# Fitting a helical minibinder to MutT

The site on DNA mismatch repair protein MutT from Sporolactobacillaceae poses a problem of mixed chemistry. Its strands expose aliphatic and aromatic side chains, with charged and polar groups close by. A binder has to cover the greasy surface while finding partners for any polar groups it takes out of water.

Target sequence: MIRVDVAYAIILDEKQEKILMVENNRGNHNEWSLPGGEREKGETLEEAVTREVQEETGLAVEVGDVFSVNETFLDEQTHALFITMWANITGGTQEIQRPEEILAIEWKSLEEADRLMPYFPNGISALIQKHSNAVYHFESKV

Starting binder, 65 residues: MDKSEIQALRQFLAQMRKMMRENGIPEEEIDEFQKETLEIYYTSDDDPDDIIELLKEMVEEKVAQ

Backbone model:
């Protein structure tokens, strides 16, 4: 069984009306997602989110609590967890860092984000409205 | 399978299930259709993105019945 952890950042603007998204280069068709990517061996969730946001958008963030966990089995051998973490911008300059992988960085309305991310039941906007939040606590690393 | 491929397949499956529910297809039939689409996806030799486009057409045909 292959375990895959993908860590994403949910970042809202100050008015909490828009969410930061990236357009991923897929060749034949492109796809919008939250900034994020696969957690690397030895990384905490906080480290993975911080690294991926910087690598994709140039922004520095402070990572907060868990927003959501989505789970799926992609096949008989692959079990994926998608962990979305709250994050706030603390610095950096919004700029595409990996143009071969990321085509655009854009603040999307919540309505558009719901359309772009069908894997959130009832839309990501509904989870935001009910203040979806679970404590994230890093205990230790050996 | 890299992050981009995982995300694409995930998005397709979520969109497929949403479309089928909106057209009144019961969960049991959706689960069976998903199994069929995943079998095609993992057994094809073609580019994963080209396969996803084919699978989207299959979903459209299924919901049009």
């Amino acid at each position: 069984m292959i375990r895959v952890d993908v860590a994403y950042a949910i970042i809202l603007d100050e008015k909490q009306e828009k969410i930061l998204m990236v357009e991923n280069n897929r060749g034949n068709h492109n796809e919008w997602s939250l900034p994020g990517g696969e957690r690397e061996k030895g990384e905490t969730l906080e480290e993975a989110v911080t690294r991926e946001v910087q690598e994709e958008t140039g922004l520095a963030v402070e990572v907060g609590d868990v927003f959501s966990v989505n789970e799926t089995f992609l096949d008989e051998q692959t079990h994926a967890l998608f962990i979305t973490m709250w994050a706030n911008i603390t610095g950096g300059t919004q700029e595409i860092q990996r143009p071969e992988e990321i085509l655009a960085i854009e603040w999307k309305s919540l309505e558009e984000a719901d359309r772009l991310m069908p894997y959130f039941p009832n839309g990501i906007s509904a989870l935001i409205q009910k203040h979806s939040n679970a404590v994230y606590h890093f205990e230790s690393k050996v | 399978m890299d992050k981009s491929e995982i995300q694409a397949l995930r998005q397709f499956l979520a969109q497929m299930r949403k479309m089928m529910r909106e057209n009144g297809i019961p969960e049991e039939e959706i689960d069976e259709f998903q199994k069929e689409t995943l079998e095609i996806y993992y057994t094809s030799d073609d580019d994963p993105d080209d396969i996803i486009e084919l699978l989207k057409e299959m979903v459209e045909e299924k919901v049009a019945q």

All structures and outcomes here are predicted by calculation, and none comes from an experiment.

At the start, binder helix 1 makes most of the contacts, with I6 lying against target V4, L74 and F82. Helix 2 meets target L74 and D75, and helix 3 reaches target R26, N28 and H29. Each design is compared with the baseline, the best design up to that point.

## The polar side of helix 1

The first design, S4K, ranks about level with the start. The binder's backbone hydrogen bond to target R26 persists, and the lysine also rests against R26 and E101. Placing it near both a positive and a negative group may bring little net gain.

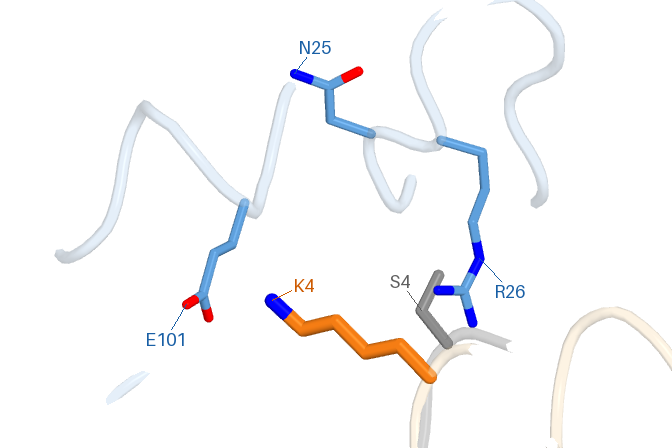
S4K near target R26 and E101, with the old side chain gray, the new one orange and target residues blue. Each close-up shows one of several predicted models, with close polar atoms joined by dashes; the description keeps to bonds found in a majority of the models.

With Q7E, the ranking is again essentially unchanged. The glutamine donates or accepts hydrogen bonds with target Y8 and Y119, whereas the glutamate keeps Y8 and leans on S33. Binder Q11 gains a bond to the backbone of target W32, while binder D49 and D50 lose target N28. The start remains the baseline.

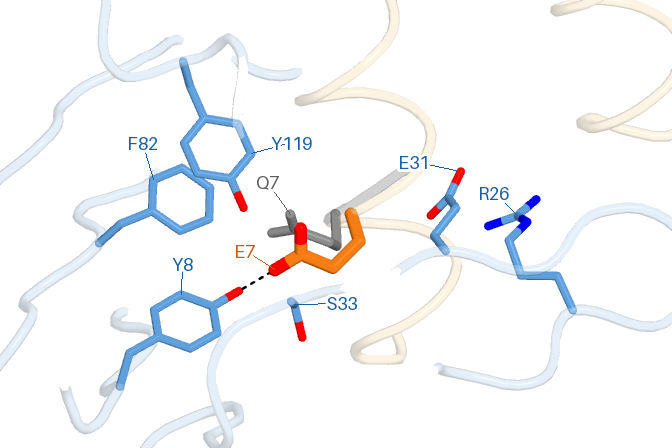
Q7E among target Y8, S33 and Y119.

A8S is favored by the calculation. The alanine lies against target R26, but the serine hydrogen-bonds to target E31, and binder E53 now meets target H29. A hydroxyl probably suits this spot because it gives the carboxylate a donor with little added bulk. S8 joins the baseline.

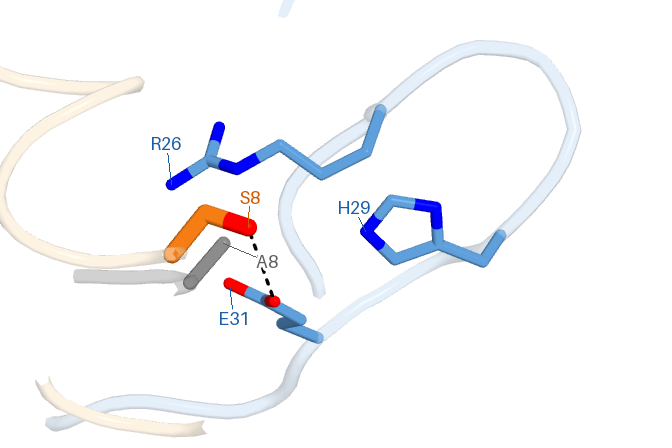
A8S beside target R26 and E31.

## Helix 2 and the middle of helix 1

L38Y ranks worse. The binder's leucine only grazes target L74, while the tyrosine lies against L74 and D75 and hydrogen-bonds to the backbone of target F73. However, binder D49 and E53 lose their contact with target H29. The larger ring may gain its local contacts by shifting the binder at the expense of helix 3.

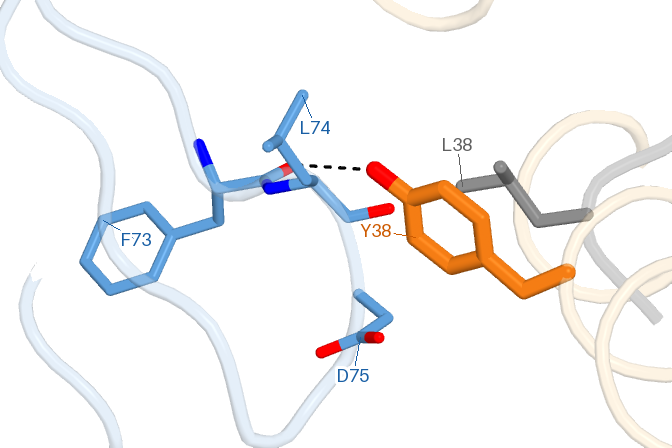
L38Y next to target F73, L74 and D75.

The calculation strongly disfavors R10I/L38K/Y42V. In the baseline, binder R10 lies across target F82 and Y119, L38 brushes target L74, and Y42 touches and hydrogen-bonds to both L74 and D75. The variant cannot be placed reliably. Shortening R10 and Y42 could remove support from both helices, but no single change can be blamed.

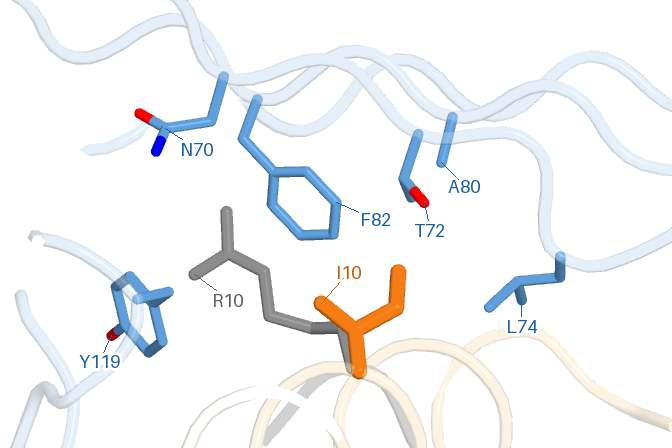
R10I with target F82, Y119 and their neighbors.

R10G/Q15Y/E53N also ranks far worse, and its position on the target is uncertain. The changes affect R10's contact with the aromatic pair, Q15's with target P118, and E53's hydrogen bond to target H29. Glycine both removes a side chain and tends to weaken a helix, though the other changes may contribute.

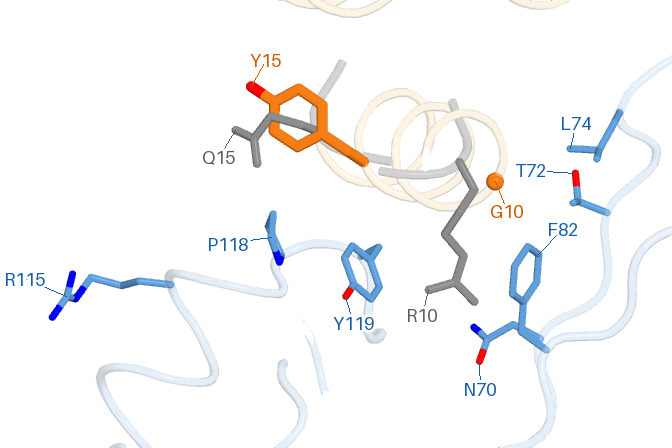
R10G and Q15Y near target F82, P118 and Y119.

## Along the first half of helix 1

Q7E, now on the baseline containing S8, is neither favored nor disfavored. The glutamate keeps the hydrogen bond to target Y8, gives up Y119 and forms a salt bridge with target R26. Binder S4 loses its backbone bond to that arginine, so the exchange may simply balance. The change is not kept.

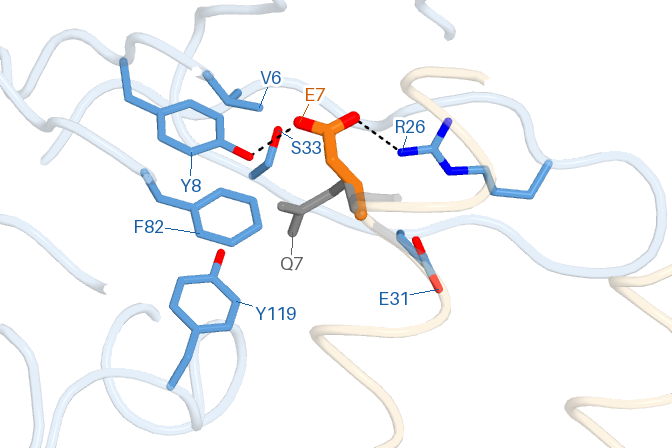
Q7E with target Y8, R26 and Y119.

L9A is disfavored. The binder's leucine sits against target L74, and with alanine the calculation finds no dependable arrangement of the complex. A methyl group may be too small to fill this hydrophobic space, or to support the binder's own fold.

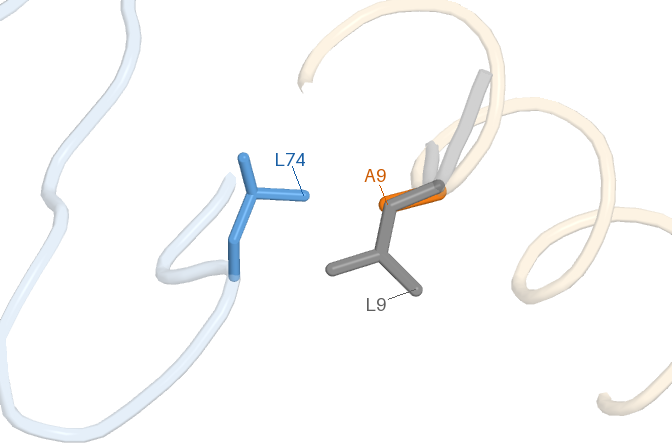
L9A opposite target L74.

One helical turn along, L13A leaves the ranking about where it is. This leucine has only a glancing contact with target L74, and the alanine makes no consistent contact. The baseline stands. Binder S4 also loses its backbone bond to target R26, and L9 its contact with L74, which cautions against explaining L9A by that contact alone.

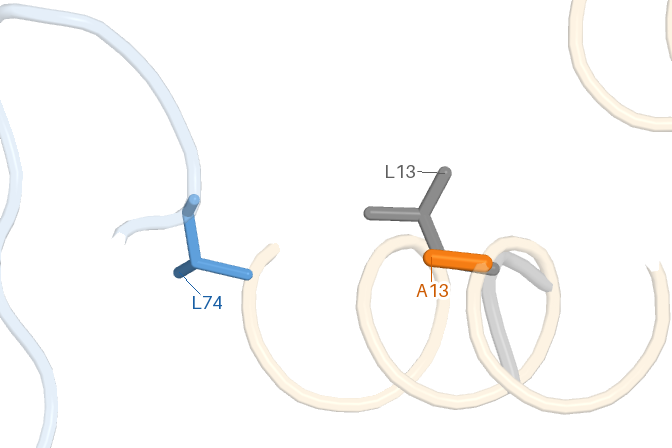
L13A near target L74.

K3W ranks far better. The lysine lies along target G37 and E38 and forms a salt bridge with target E52. Tryptophan gives up that bridge, keeps G37 and E38, and reaches target V6. Glycine leaves the strand's backbone exposed, and a flat indole is plausibly a good cover for it and the nearby valine. The gain comes even though binder I6 loses target F82 and Q7 loses target Y119. W3 is carried forward alongside S8.

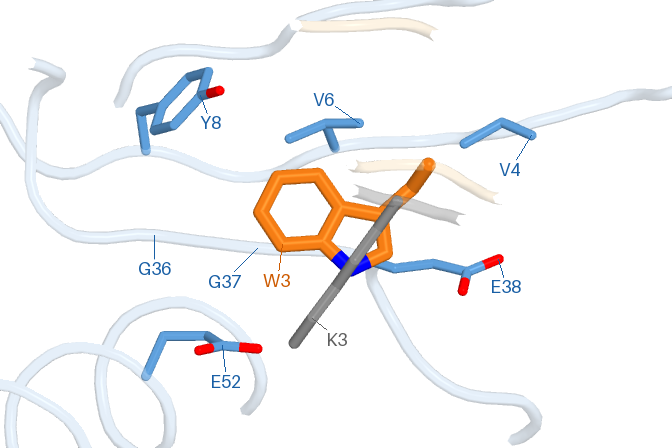
K3W with target V6, G37, E38 and E52.

On this baseline, Q7E ranks worse. Either side chain hydrogen-bonds to target Y8, but here the glutamate makes no salt bridge. Target R26 also loses its hydrogen bonds with binder S4 and its bridge with binder D49. The cost may come from introducing a charge without a compensating partner.

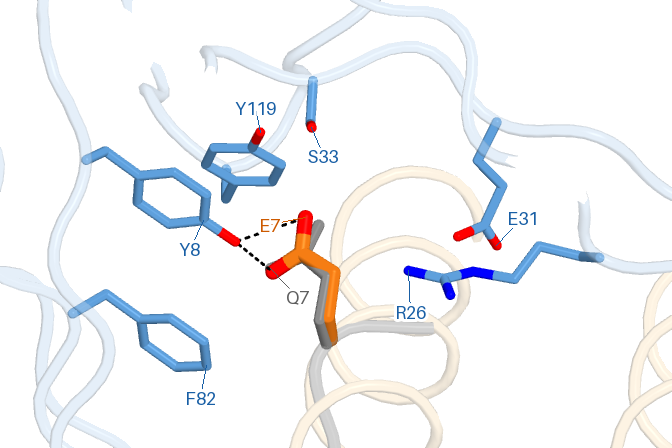
Q7E surrounded by target Y8, R26 and E31.

S4D makes no appreciable difference to the ranking. The backbone bond to target R26 survives, while the serine's side-chain bond gives way to simple contact. Despite the opposite charges, no salt bridge appears, and the baseline keeps its serine.

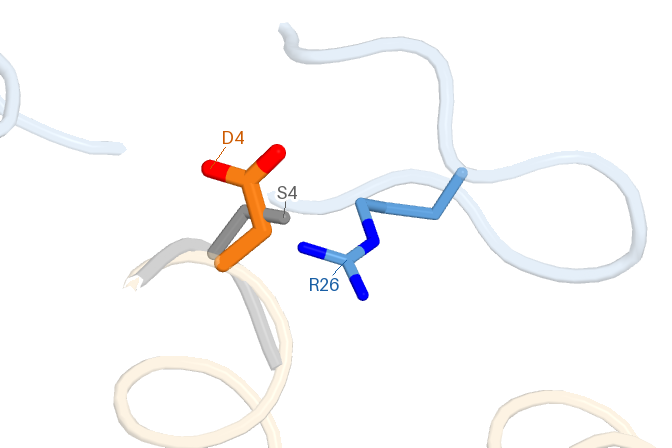
S4D beside target R26.

At the binder's N-terminus, M1D is disfavored by the calculation. Methionine skims target I2, L74 and T78, whereas aspartate has no persistent partner. A carboxylate may be unwelcome near this largely nonpolar patch, but such faint contacts explain little.

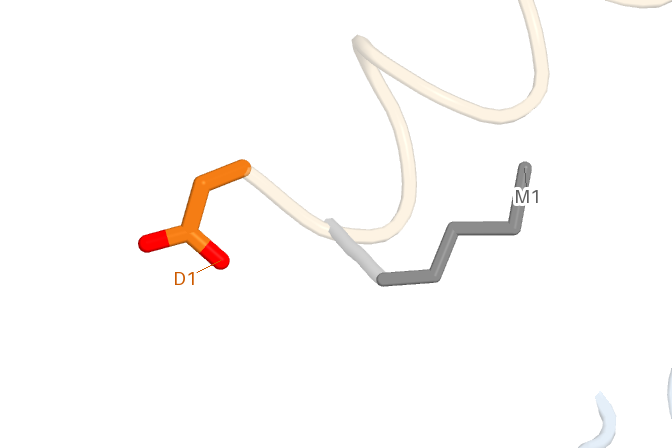
M1D, with the old binder laid onto the new pose and no target residue near enough to draw.

## Helix 1 and its flanking contacts

S4T/L9M/R10Y ranks below the baseline. Methionine maintains the contact with target L74. Tyrosine keeps target F82 and Y119, adds T72 and hydrogen-bonds to N70. Threonine touches target R26 without the serine's hydrogen bonds, and binder D49 loses R26, although Q7 gains a bond to it. The cost could lie in this rearrangement, but the changes cannot be separated.

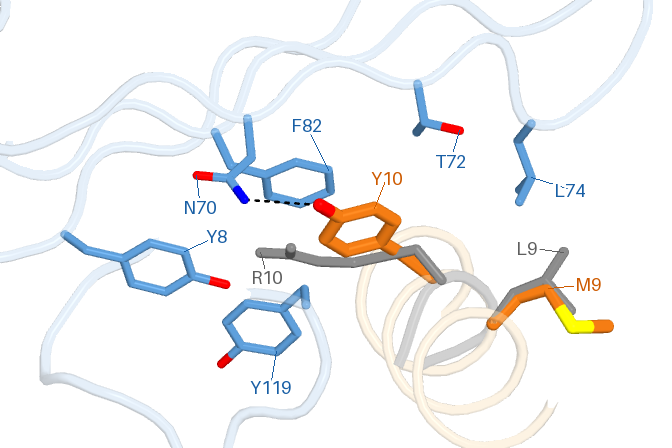
R10Y and L9M against target N70, T72, L74, F82 and Y119.

R10L alone ranks far worse. The arginine's contact with target F82 and Y119 gives way to a complex that cannot be modelled with confidence. Leucine, isoleucine and glycine all accompany this loss, while the tyrosine design keeps a defined position. The aromatic pair therefore seems to suit a long side chain with a flat, polar end, more than hydrophobicity alone.

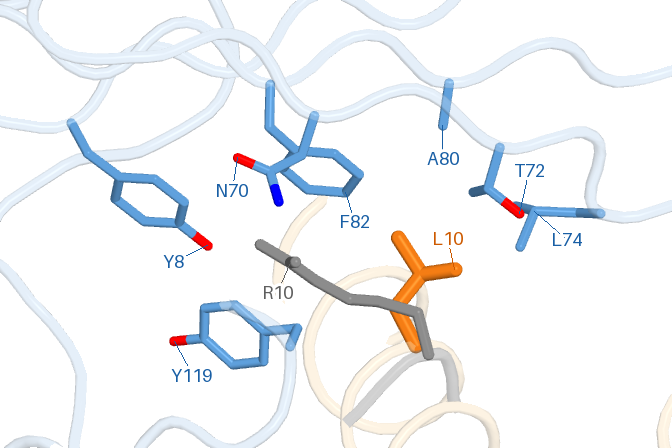
R10L facing target F82 and Y119.

E5P is heavily disfavored. The glutamate makes only marginal contact with target R26, yet the variant has no trustworthy placement. The backbone is the likelier explanation: proline lacks an amide hydrogen and could distort helix 1 between W3 and I6.

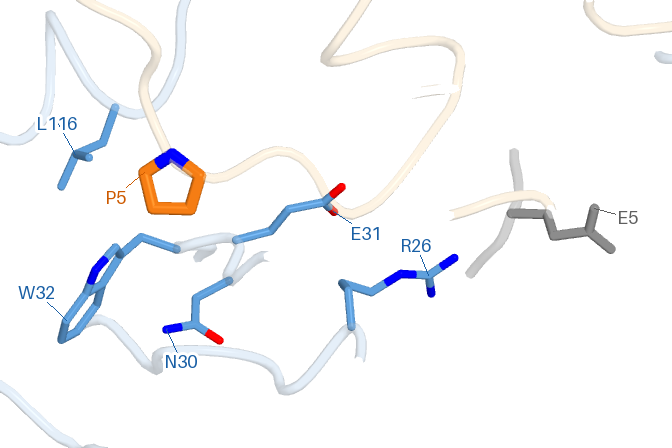
E5P laid onto the earlier design's pose, near target R26, N30 and E31.

The combination S4Q/Q11F/Y42H ranks worse. Glutamine touches target R26 without the serine's hydrogen bonds. Phenylalanine keeps target P118 and Y119 but cannot replace Q11's bond to the backbone of target L116. Histidine stays against target D75, with its hydrogen bond going to the L74 backbone instead of D75. Binder D49 also trades target R26 and H29 for N28. The polar losses may outweigh new contacts, including binder I6 with target F82, though none is isolated.

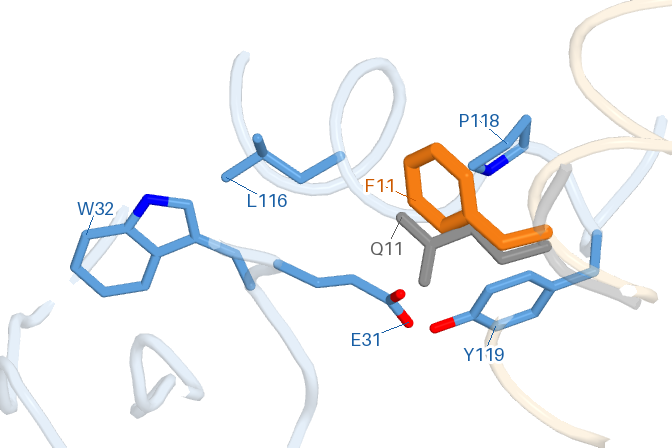
Q11F beside target L116, P118 and Y119.

S4K/Q7E/E53A ranks better and becomes the baseline. Binder K4 gives up the serine's bonds to target R26 and forms a salt bridge with target E101. Binder E7 keeps target Y8 and bridges to R26, which loses its bridge with binder D49. A53 touches target N28, where the glutamate lay against H29, and D49 now hydrogen-bonds to H29.

Like charges also come close, binder K4 to target R26 and binder E7 to target E31, so the salt bridges may offset some repulsion. Neither S4K nor Q7E helps alone on earlier baselines, and E53A is never tested alone, so the credit belongs to the set.

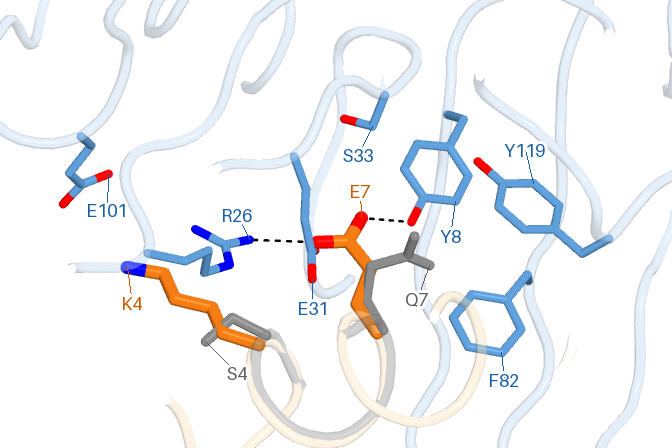
Q7E and S4K among target Y8, R26, E31 and E101.

## The whole interface

This last design is the best overall. It carries K3W/S4K/Q7E/A8S/E53A, ranks far better than the start and has a confidently predicted interface.

Final sequence: MDWKEIESLRQFLAQMRKMMRENGIPEEEIDEFQKETLEIYYTSDDDPDDIIALLKEMVEEKVAQ

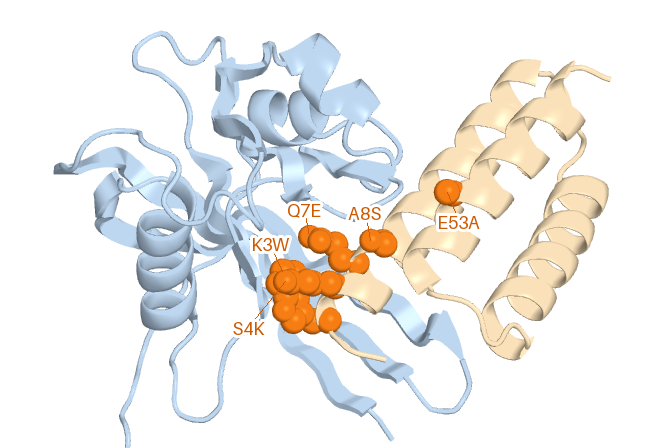
The final complex, with the target pale blue, the binder pale orange and side chains that differ from the start as orange spheres.

The predictions favor a binder whose first helix carries the interface. The clearest preferences are tryptophan at position 3, over target V6, G37 and E38, and arginine at position 10, across target F82 and Y119. Binder I6 and L9 supply aliphatic bulk beside target L74, while position 13 tolerates alanine.

On the polar side, the predictions favor a small hydrogen-bond donor at binder position 8 for target E31. Binder K4 and E7, paired with target E101 and R26, are favored in combination with A53. The best design also retains Q11 for the target L116 backbone, Y42 for target L74 and D75, and D49 and D50 for target H29 and N28, although their individual contributions are untested.

The calculation advises against aliphatic replacements for binder R10, alanine at 9, proline at 5, aspartate at 1 and tyrosine at 38. Added contacts and charges need to be judged by their effect on the whole interface.